# Designing a minibinder for a DUF3237 domain-containing protein from Paracoccaceae

Target sequence: MISDRELDRRLSALAGQPFAQRLAWEAVVTIAPPQDLGEGPLGHRYLVPITGGRFRGGPEMEDFHGDIVPGGADRQLLRADGIKELRAIYEMKVTDGTVLNIDNHVVIDPDALPARYAVSRIQVTAPHGKWAWLNRRFFLGSLHTIQPNPGYVIVRGWEVLGG

Starting binder: SDRFRDFLDTLRELVRAGQIYKAFNYAREYFAENPDDDDEDARYRLHLMFFYGDDPEEILDLIDELERR

Predicted starting complex, target first:
């Protein structure tokens, strides 16, 4: 059995794990009005159709730009404990013709202090070729809006750099 | 209406208190129970702010706008 003193010695000897990140892309995702799917066993559900948009790469990914393919959706769940879960699944088409799948799973604690907690994991699925390296990276996502422009959502994809 | 103004006052207090989950549910229930006060644009904008926004001041600004109508 590891004592508390031994635990402290072993863990305190480890260096910190400073994760860094870089902006991989940012997108303006256009949406249709939410559809109320009603209350169910998991909580209250909504469907937000994705109708299009544009994306561009961050400073180190200038070749990565193109369009959001219409037909995806953001599937939203308001849990009974107040947590919001969003699952947005859609495609992005790069100007070179490559089509990527985006699966963005967001967890939001709207009541967190000092500010709401909203973090996501974005999984990119790319075909073989120039963009296939995206399959081997972990991306965090952030959501933003600009008022009074209530027809789209801004999403930023952040590549986590190794720890 | 006096009912709608009381709703907005309560909604404002909930948002200022940081009770965003409660504010969203209160608004949803209010519009469901009071269809004559239902404002499709207001519901849409509130939905966007509660699900996508990162600044509760935007919600307070919308409440002020609705109060002026």
């Amino acid at each position: 059995m590891i004592s508390d003193r031994e635990l402290d010695r072993r863990l305190s000897a480890l260096a910190g794990q400073p994760f860094a990140q870089r902006l991989a892309w940012e997108a303006v995702v256009t949406i249709a009005p939410p559809q109320d799917l009603g209350e169910g066993p998991l909580g209250h559900r909504y469907l937000v159709p994705i109708t299009g948009g544009r994306f561009r790469g961050g400073p180190e990914m200038e070749d990565f730009h193109g369009d959001i393919v219409p037909g995806g959706a953001d599937r939203q769940l308001l849990r009974a404990d107040g947590i919001k879960e969003l699952r947005a699944i859609y495609e992005m088409k790069v100007t070179d013709g490559t089509v990527l799948n985006i699966d963005n799973h967001v967890v939001i604690d709207p009541d967190a202090l000092p500010a709401r907690y909203a973090v996501s994991r974005i999984q990119v699925t790319a075909p073989h070729g120039k963009w296939a390296w995206l399959n081997r990276r972990f991306f965090l996502g952030s959501l933003h809006t600009i008022q009074p422009n209530p027809g789209y959502v801004i999403v930023r994809g952040w590549e986590v750099l190794g720890g | 209406s006096d009912r709608f103004r009381d709703f907005l006052d309560t909604l404002r207090e909930l948002v200022r208190a940081g009770q965003i989950y409660k504010a969203f549910n209160y608004a949803r229930e209010y519009f469901a129970e009071n269809p004559d006060d239902d404002d499709e644009d207001a519901r849409y904008r509130l939905h966007l702010m509660f699900f996508y926004g990162d600044d509760p001041e935007e919600i307070l600004d919308l409440i002020d706008e609705l109060e002026r109508r």

Every structure and binding outcome described here comes from computation rather than measurement.

## Helix 2 and the aromatic stretch of helix 3

The first design changes the binder's helix 2 with Y21H, which is predicted to stabilize the complex. Histidine keeps tyrosine's contact with target G82 and its backbone hydrogen bond to D111, but neither touches L78 nor bonds to the A80 backbone. Lost contacts do not explain a gain, though the smaller ring may fit more easily. Y21H is carried forward.

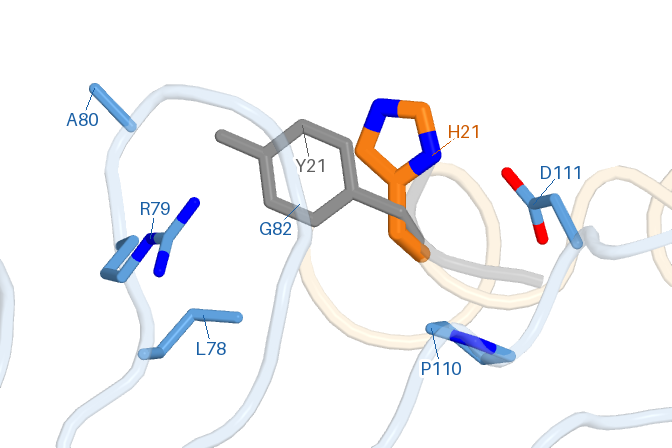
Y21H near target L78, A80, G82 and D111, with the old side chain gray, the new one orange and target residues blue. Each close-up shows one of several predicted models, with close polar atoms joined by dashes; a bond that most other predictions lack is treated as absent in the text.

Combining H21Y, D54S and E58L is predicted to destabilize the complex relative to the best design so far. Tyrosine recovers its old contacts, while binder positions 54 and 58 lose their hydrogen bonds to target H144 and T145. The reversion may account for the result without these losses. None of the changes is kept.

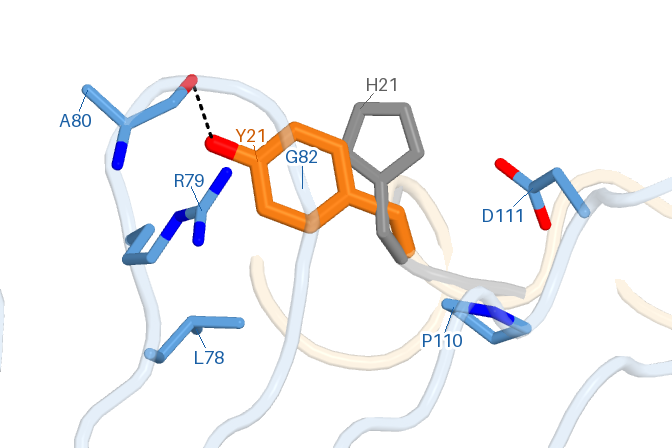
H21Y beside target L78, A80, G82 and D111.

With L48E, Y52E and D54E, the complex is predicted to be less stable, and no reliable binding geometry emerges. Binder L48 and Y52 both lie against target I31, and Y52 also touches L86 and V153 and hydrogen-bonds to D74 and Q76. Carboxylates probably suit this largely nonpolar patch poorly, especially beside the acidic D74. The design is set aside.

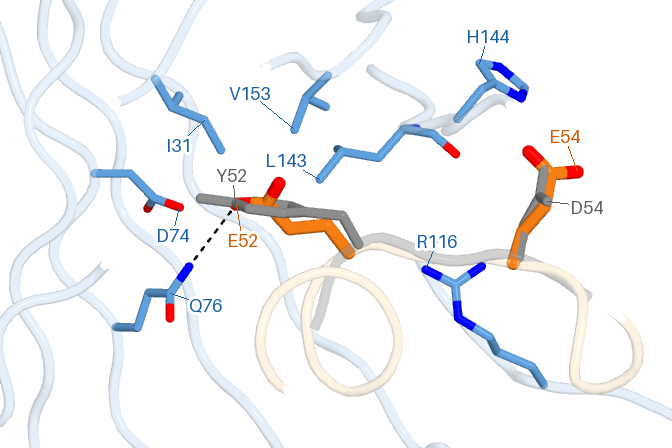
Y52E and D54E with target I31, D74, Q76, R116, H144 and V153.

Together, H47F and F51K are predicted to destabilize the complex greatly, again leaving the binder's placement uncertain. Phenylalanine cannot make the hydrogen bond from binder H47 to target Q76, and lysine puts a positive charge where F51 meets target K84. Either could be costly, and both are dropped.

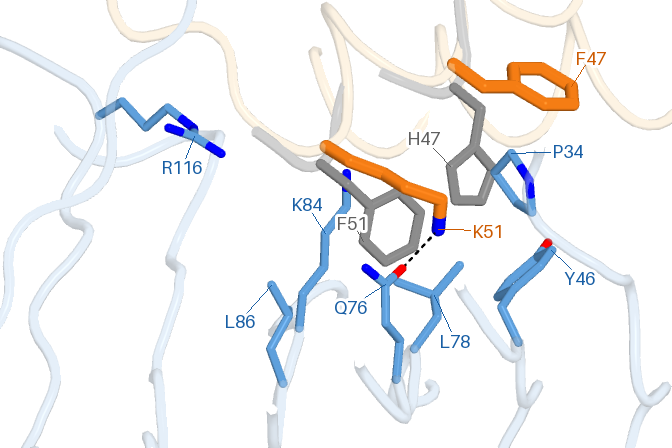
F51K and H47F among target P34, Y46, Q76, K84 and L86.

F24Y with M49I leaves predicted stability essentially unchanged. The new hydroxyl on binder Y24 bonds to target Y46 in place of a nonpolar contact, while I49 touches target Q147 but no longer T145. These exchanges bring no clear advantage and are not adopted.

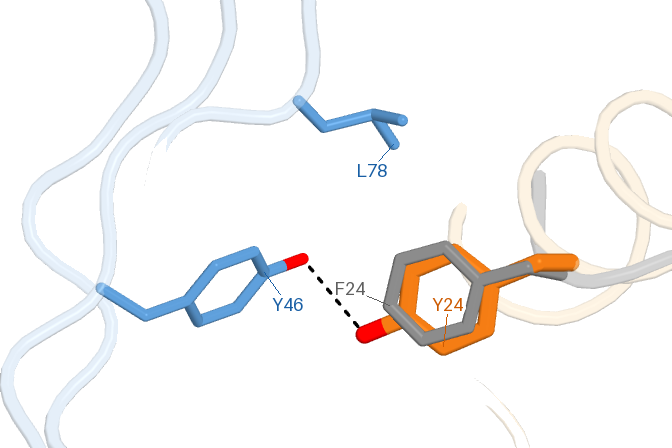
F24Y next to target Y46 and L78.

## The ends of helix 3 and their neighbors

The pair L48A and G53Q is predicted to stabilize the complex. Binder A48 rests against target P150, whereas leucine touched I31 and N149, and binder Y44 and R45 now contact P150 too. In the loop after helix 3, Q53 keeps glycine's backbone bond to target R116 and adds a side chain that touches T145 and bonds to its backbone. Closer seating and the new polar contact may both help. Both changes are kept.

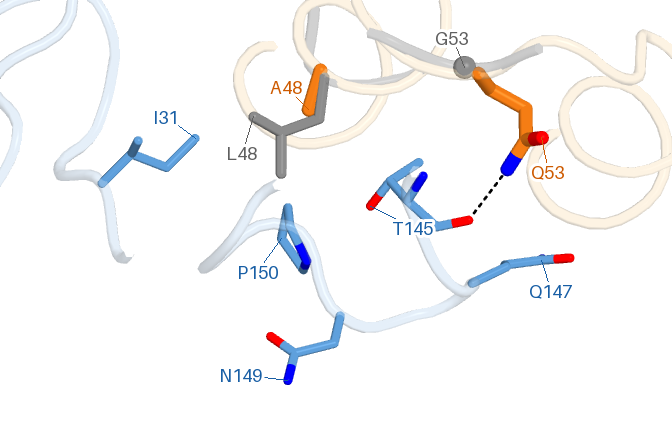
G53Q and L48A near target I31, T145, N149 and P150.

Reverting two positions, H21Y and Q53G, is predicted to destabilize the complex severely. Tyrosine again reaches target L78 and A80, but glycine cannot reach T145, and binder R28 loses its hydrogen bonds to target H44 and Y46. The result is consistent with a preference for H21 and Q53, which both stay, although it does not separate their contributions.

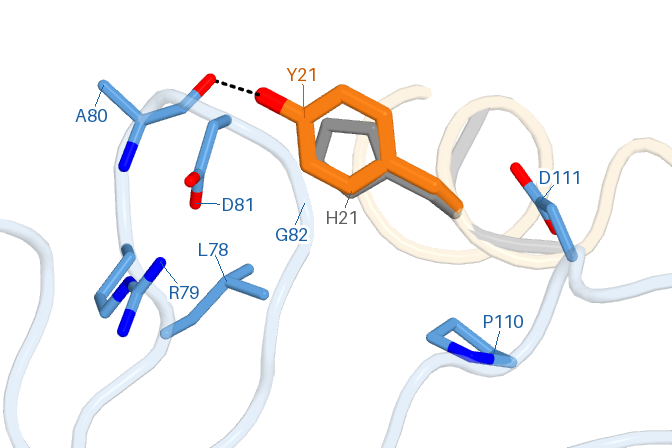
H21Y alongside target L78, A80, G82 and D111.

Stabilization is predicted for Y44W with F51M. Binder W44 gives up a hydrogen bond to the target P150 backbone but covers A32, P33, P34 and P150 and extends to G151. Binder M51 trades target Y46 for L78 while still touching Q76, K84 and L86. A broad ring plausibly suits the prolines, and a flexible nonpolar chain the neighboring strands. The pair joins the best design so far, even though binder Y52 loses its bond to target D74.

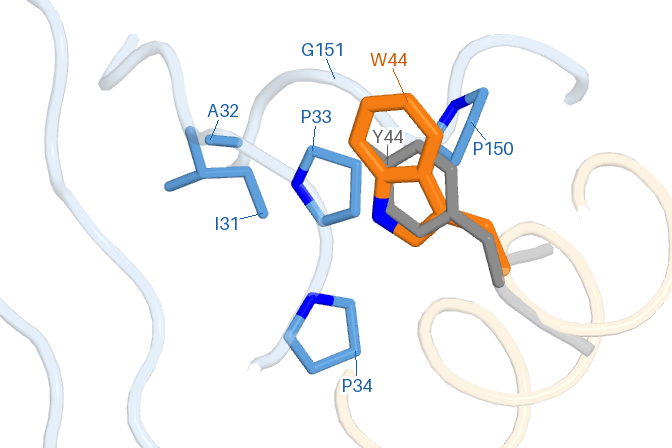
Y44W against target A32, P33, P34, P150 and G151.

## The target's strands and bordering loops

R28Y and M51E are together predicted to destabilize the complex sharply. Binder Y28 touches target D36 and Y46 but lacks arginine's hydrogen bonds to H44 and Y46. Binder E51 forms a salt bridge with target K84 and bonds to Q76, yet sits close to the like charge of D74. Repulsion and the cost of burying a charge may outweigh the salt bridge. Neither change is retained.

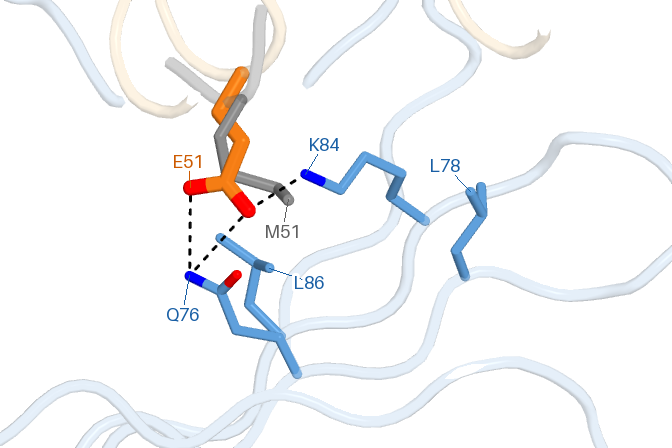
M51E among target Q76, L78, K84 and L86.

A loss of stability is predicted for R28K with E58N. Binder K28 gains a salt bridge to target E39 and still bonds to H44, but loses Y46 and L78. In helix 4, N58 touches target Q147 without the earlier backbone hydrogen bond. Arginine's broad guanidinium group may span its site better than lysine's amine does. R28 and E58 stay.

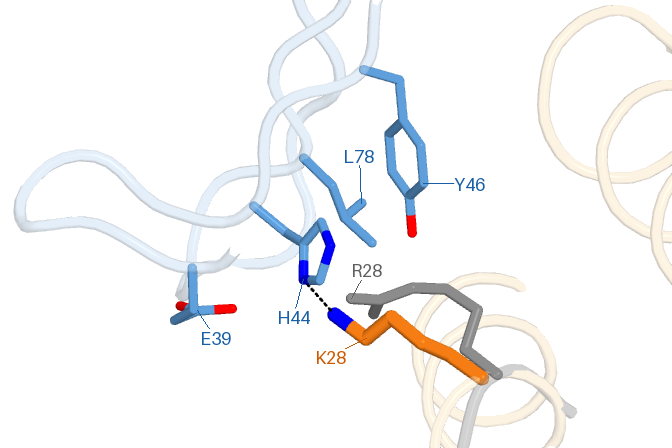
R28K with target E39, H44, Y46 and L78.

The single change G18H makes little difference to predicted stability. Glycine, in the loop before binder helix 2, only grazes target D111, whereas histidine bonds to the backbones of D111 and A112 and touches L113. Elsewhere, binder M51 and E58 lose backbone bonds to target R116 and Q147, perhaps offsetting the gains. Glycine remains.

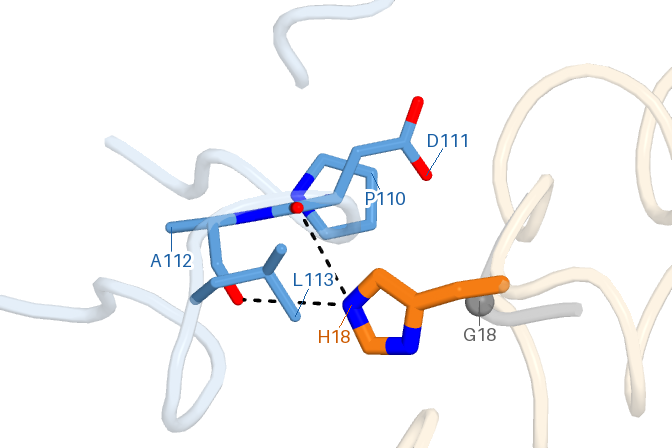
G18H beside target D111, A112 and L113.

The combination of F24Y, H47Y and Y52R is predicted to destabilize the complex strongly, and yields no trustworthy bound structure. F24Y was tolerated in an earlier pairing, so the other changes are likelier causes. Tyrosine may be too long to bond to target Q76 as binder H47 does, and arginine brings charge to the patch formed by target I31, L86 and V153. All three are discarded.

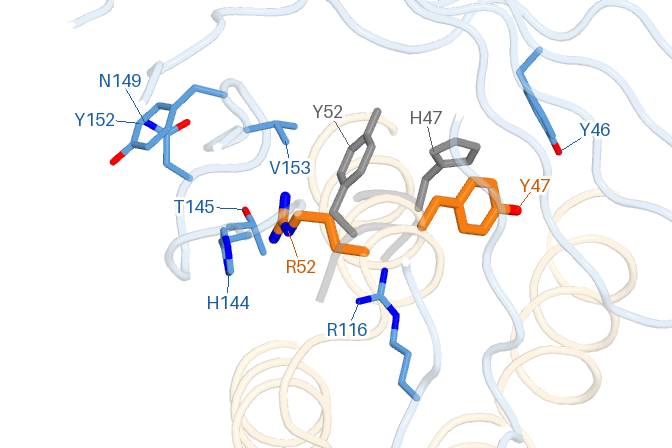
Y52R and H47Y laid onto the earlier design's pose, near target Y46, R116, T145 and V153.

On its own, H21W is predicted to destabilize the complex by a wide margin. Tryptophan keeps the contact with target G82 and the backbone bond to D111, and adds A80, so the contacts alone do not explain the loss. Since histidine also outperforms tyrosine, these target loops appear to favor a compact ring. Binder H21 stays.

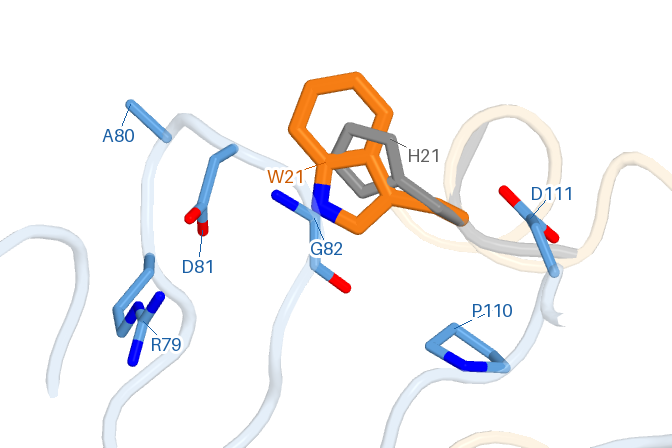
H21W near target A80, G82 and D111.

## Along helices 2 and 3

E29R, A48H and D54A are jointly predicted to stabilize the complex. Binder position 29 has no lasting target contact before or after. H48 keeps alanine's contact with target P150 and adds hydrogen bonds to the backbones of P150 and Y152. Binder A54 exchanges a salt bridge with target R116 for contact with T145, and binder Y52 regains its bond to D74. The histidine's bonds are a plausible source of the gain, but no change is isolated. All three are carried forward.

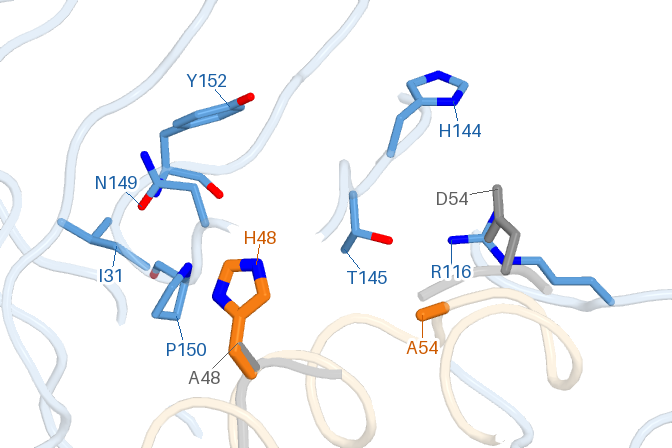
A48H and D54A with target R116, T145, P150 and Y152.

Introducing R28H and M51Q is predicted to destabilize the complex. Binder H28 merely touches target Y46, without arginine's hydrogen bonds. Q51 bonds to target Q76 and K84 but loses methionine's contacts with Y46, L78 and L86. The new polar bonds apparently do not repay these losses, and the design is set aside.

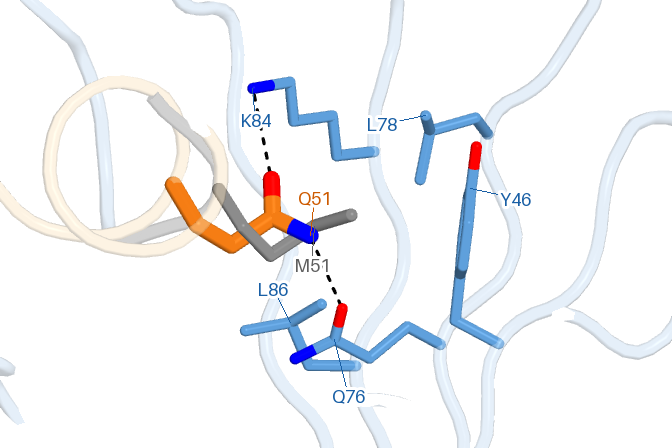
M51Q among target Y46, Q76, L78, K84 and L86.

For W44F with M51Y, the prediction is a large destabilization. Binder F44 still covers the target's prolines but falls short of G151, while Y51 loses target Y46 and L78. Less coverage at one site and a rigid, hydroxyl-bearing ring at the other may both contribute. W44 and M51 are retained.

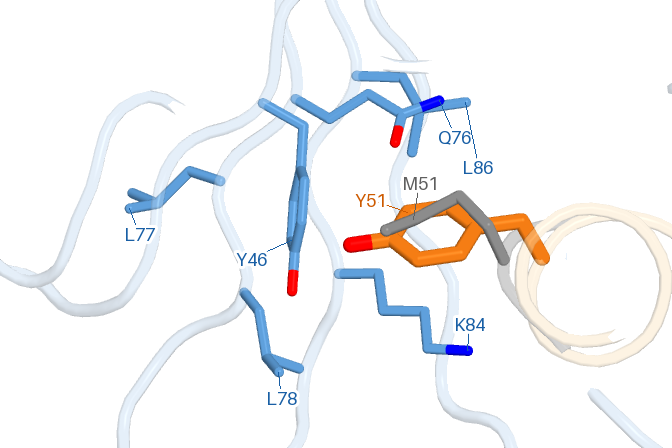
M51Y beside target Y46, Q76, L78, K84 and L86.

## What the target favors

The best design overall carries Y21H, E29R, Y44W, L48H, F51M, G53Q and D54A. Its interface is modelled with confidence, and its complex is predicted to be far more stable than the starting one.

Final binder: SDRFRDFLDTLRELVRAGQIHKAFNYARRYFAENPDDDDEDARWRLHHMFMYQADPEEILDLIDELERR

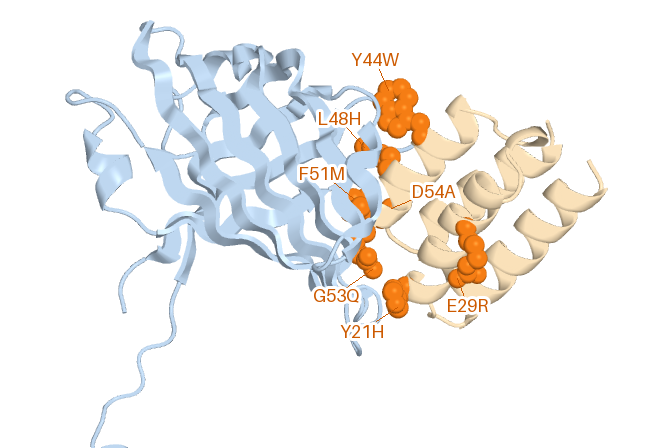
The final complex, with the target pale blue, the binder pale orange and side chains that differ from the start shown as orange spheres.

The predictions favor an interface centered on binder helix 3. They point to a broad aromatic at position 44 over target P33, P34 and P150, and a flexible nonpolar chain at 51 against Y46, L78 and L86. Binder Y52 supplies both a ring for target I31 and V153 and a hydroxyl for D74 and Q76. Histidines at 47 and 48 bond to target Q76 and the backbone around P150, while the following loop accommodates Q53, now reaching target K84 and P110, and a small A54.

On binder helix 2, the predictions favor compact H21 beside target G82 and D111, and R28 bonding to target H44 and Y46. They argue against larger rings at 21, charge at 51 or 52, and replacing H47 or R28. Only the preference at 21 rests on single changes; the rest is inferred from combinations. Extra contacts, even salt bridges, do not by themselves ensure a gain in predicted stability.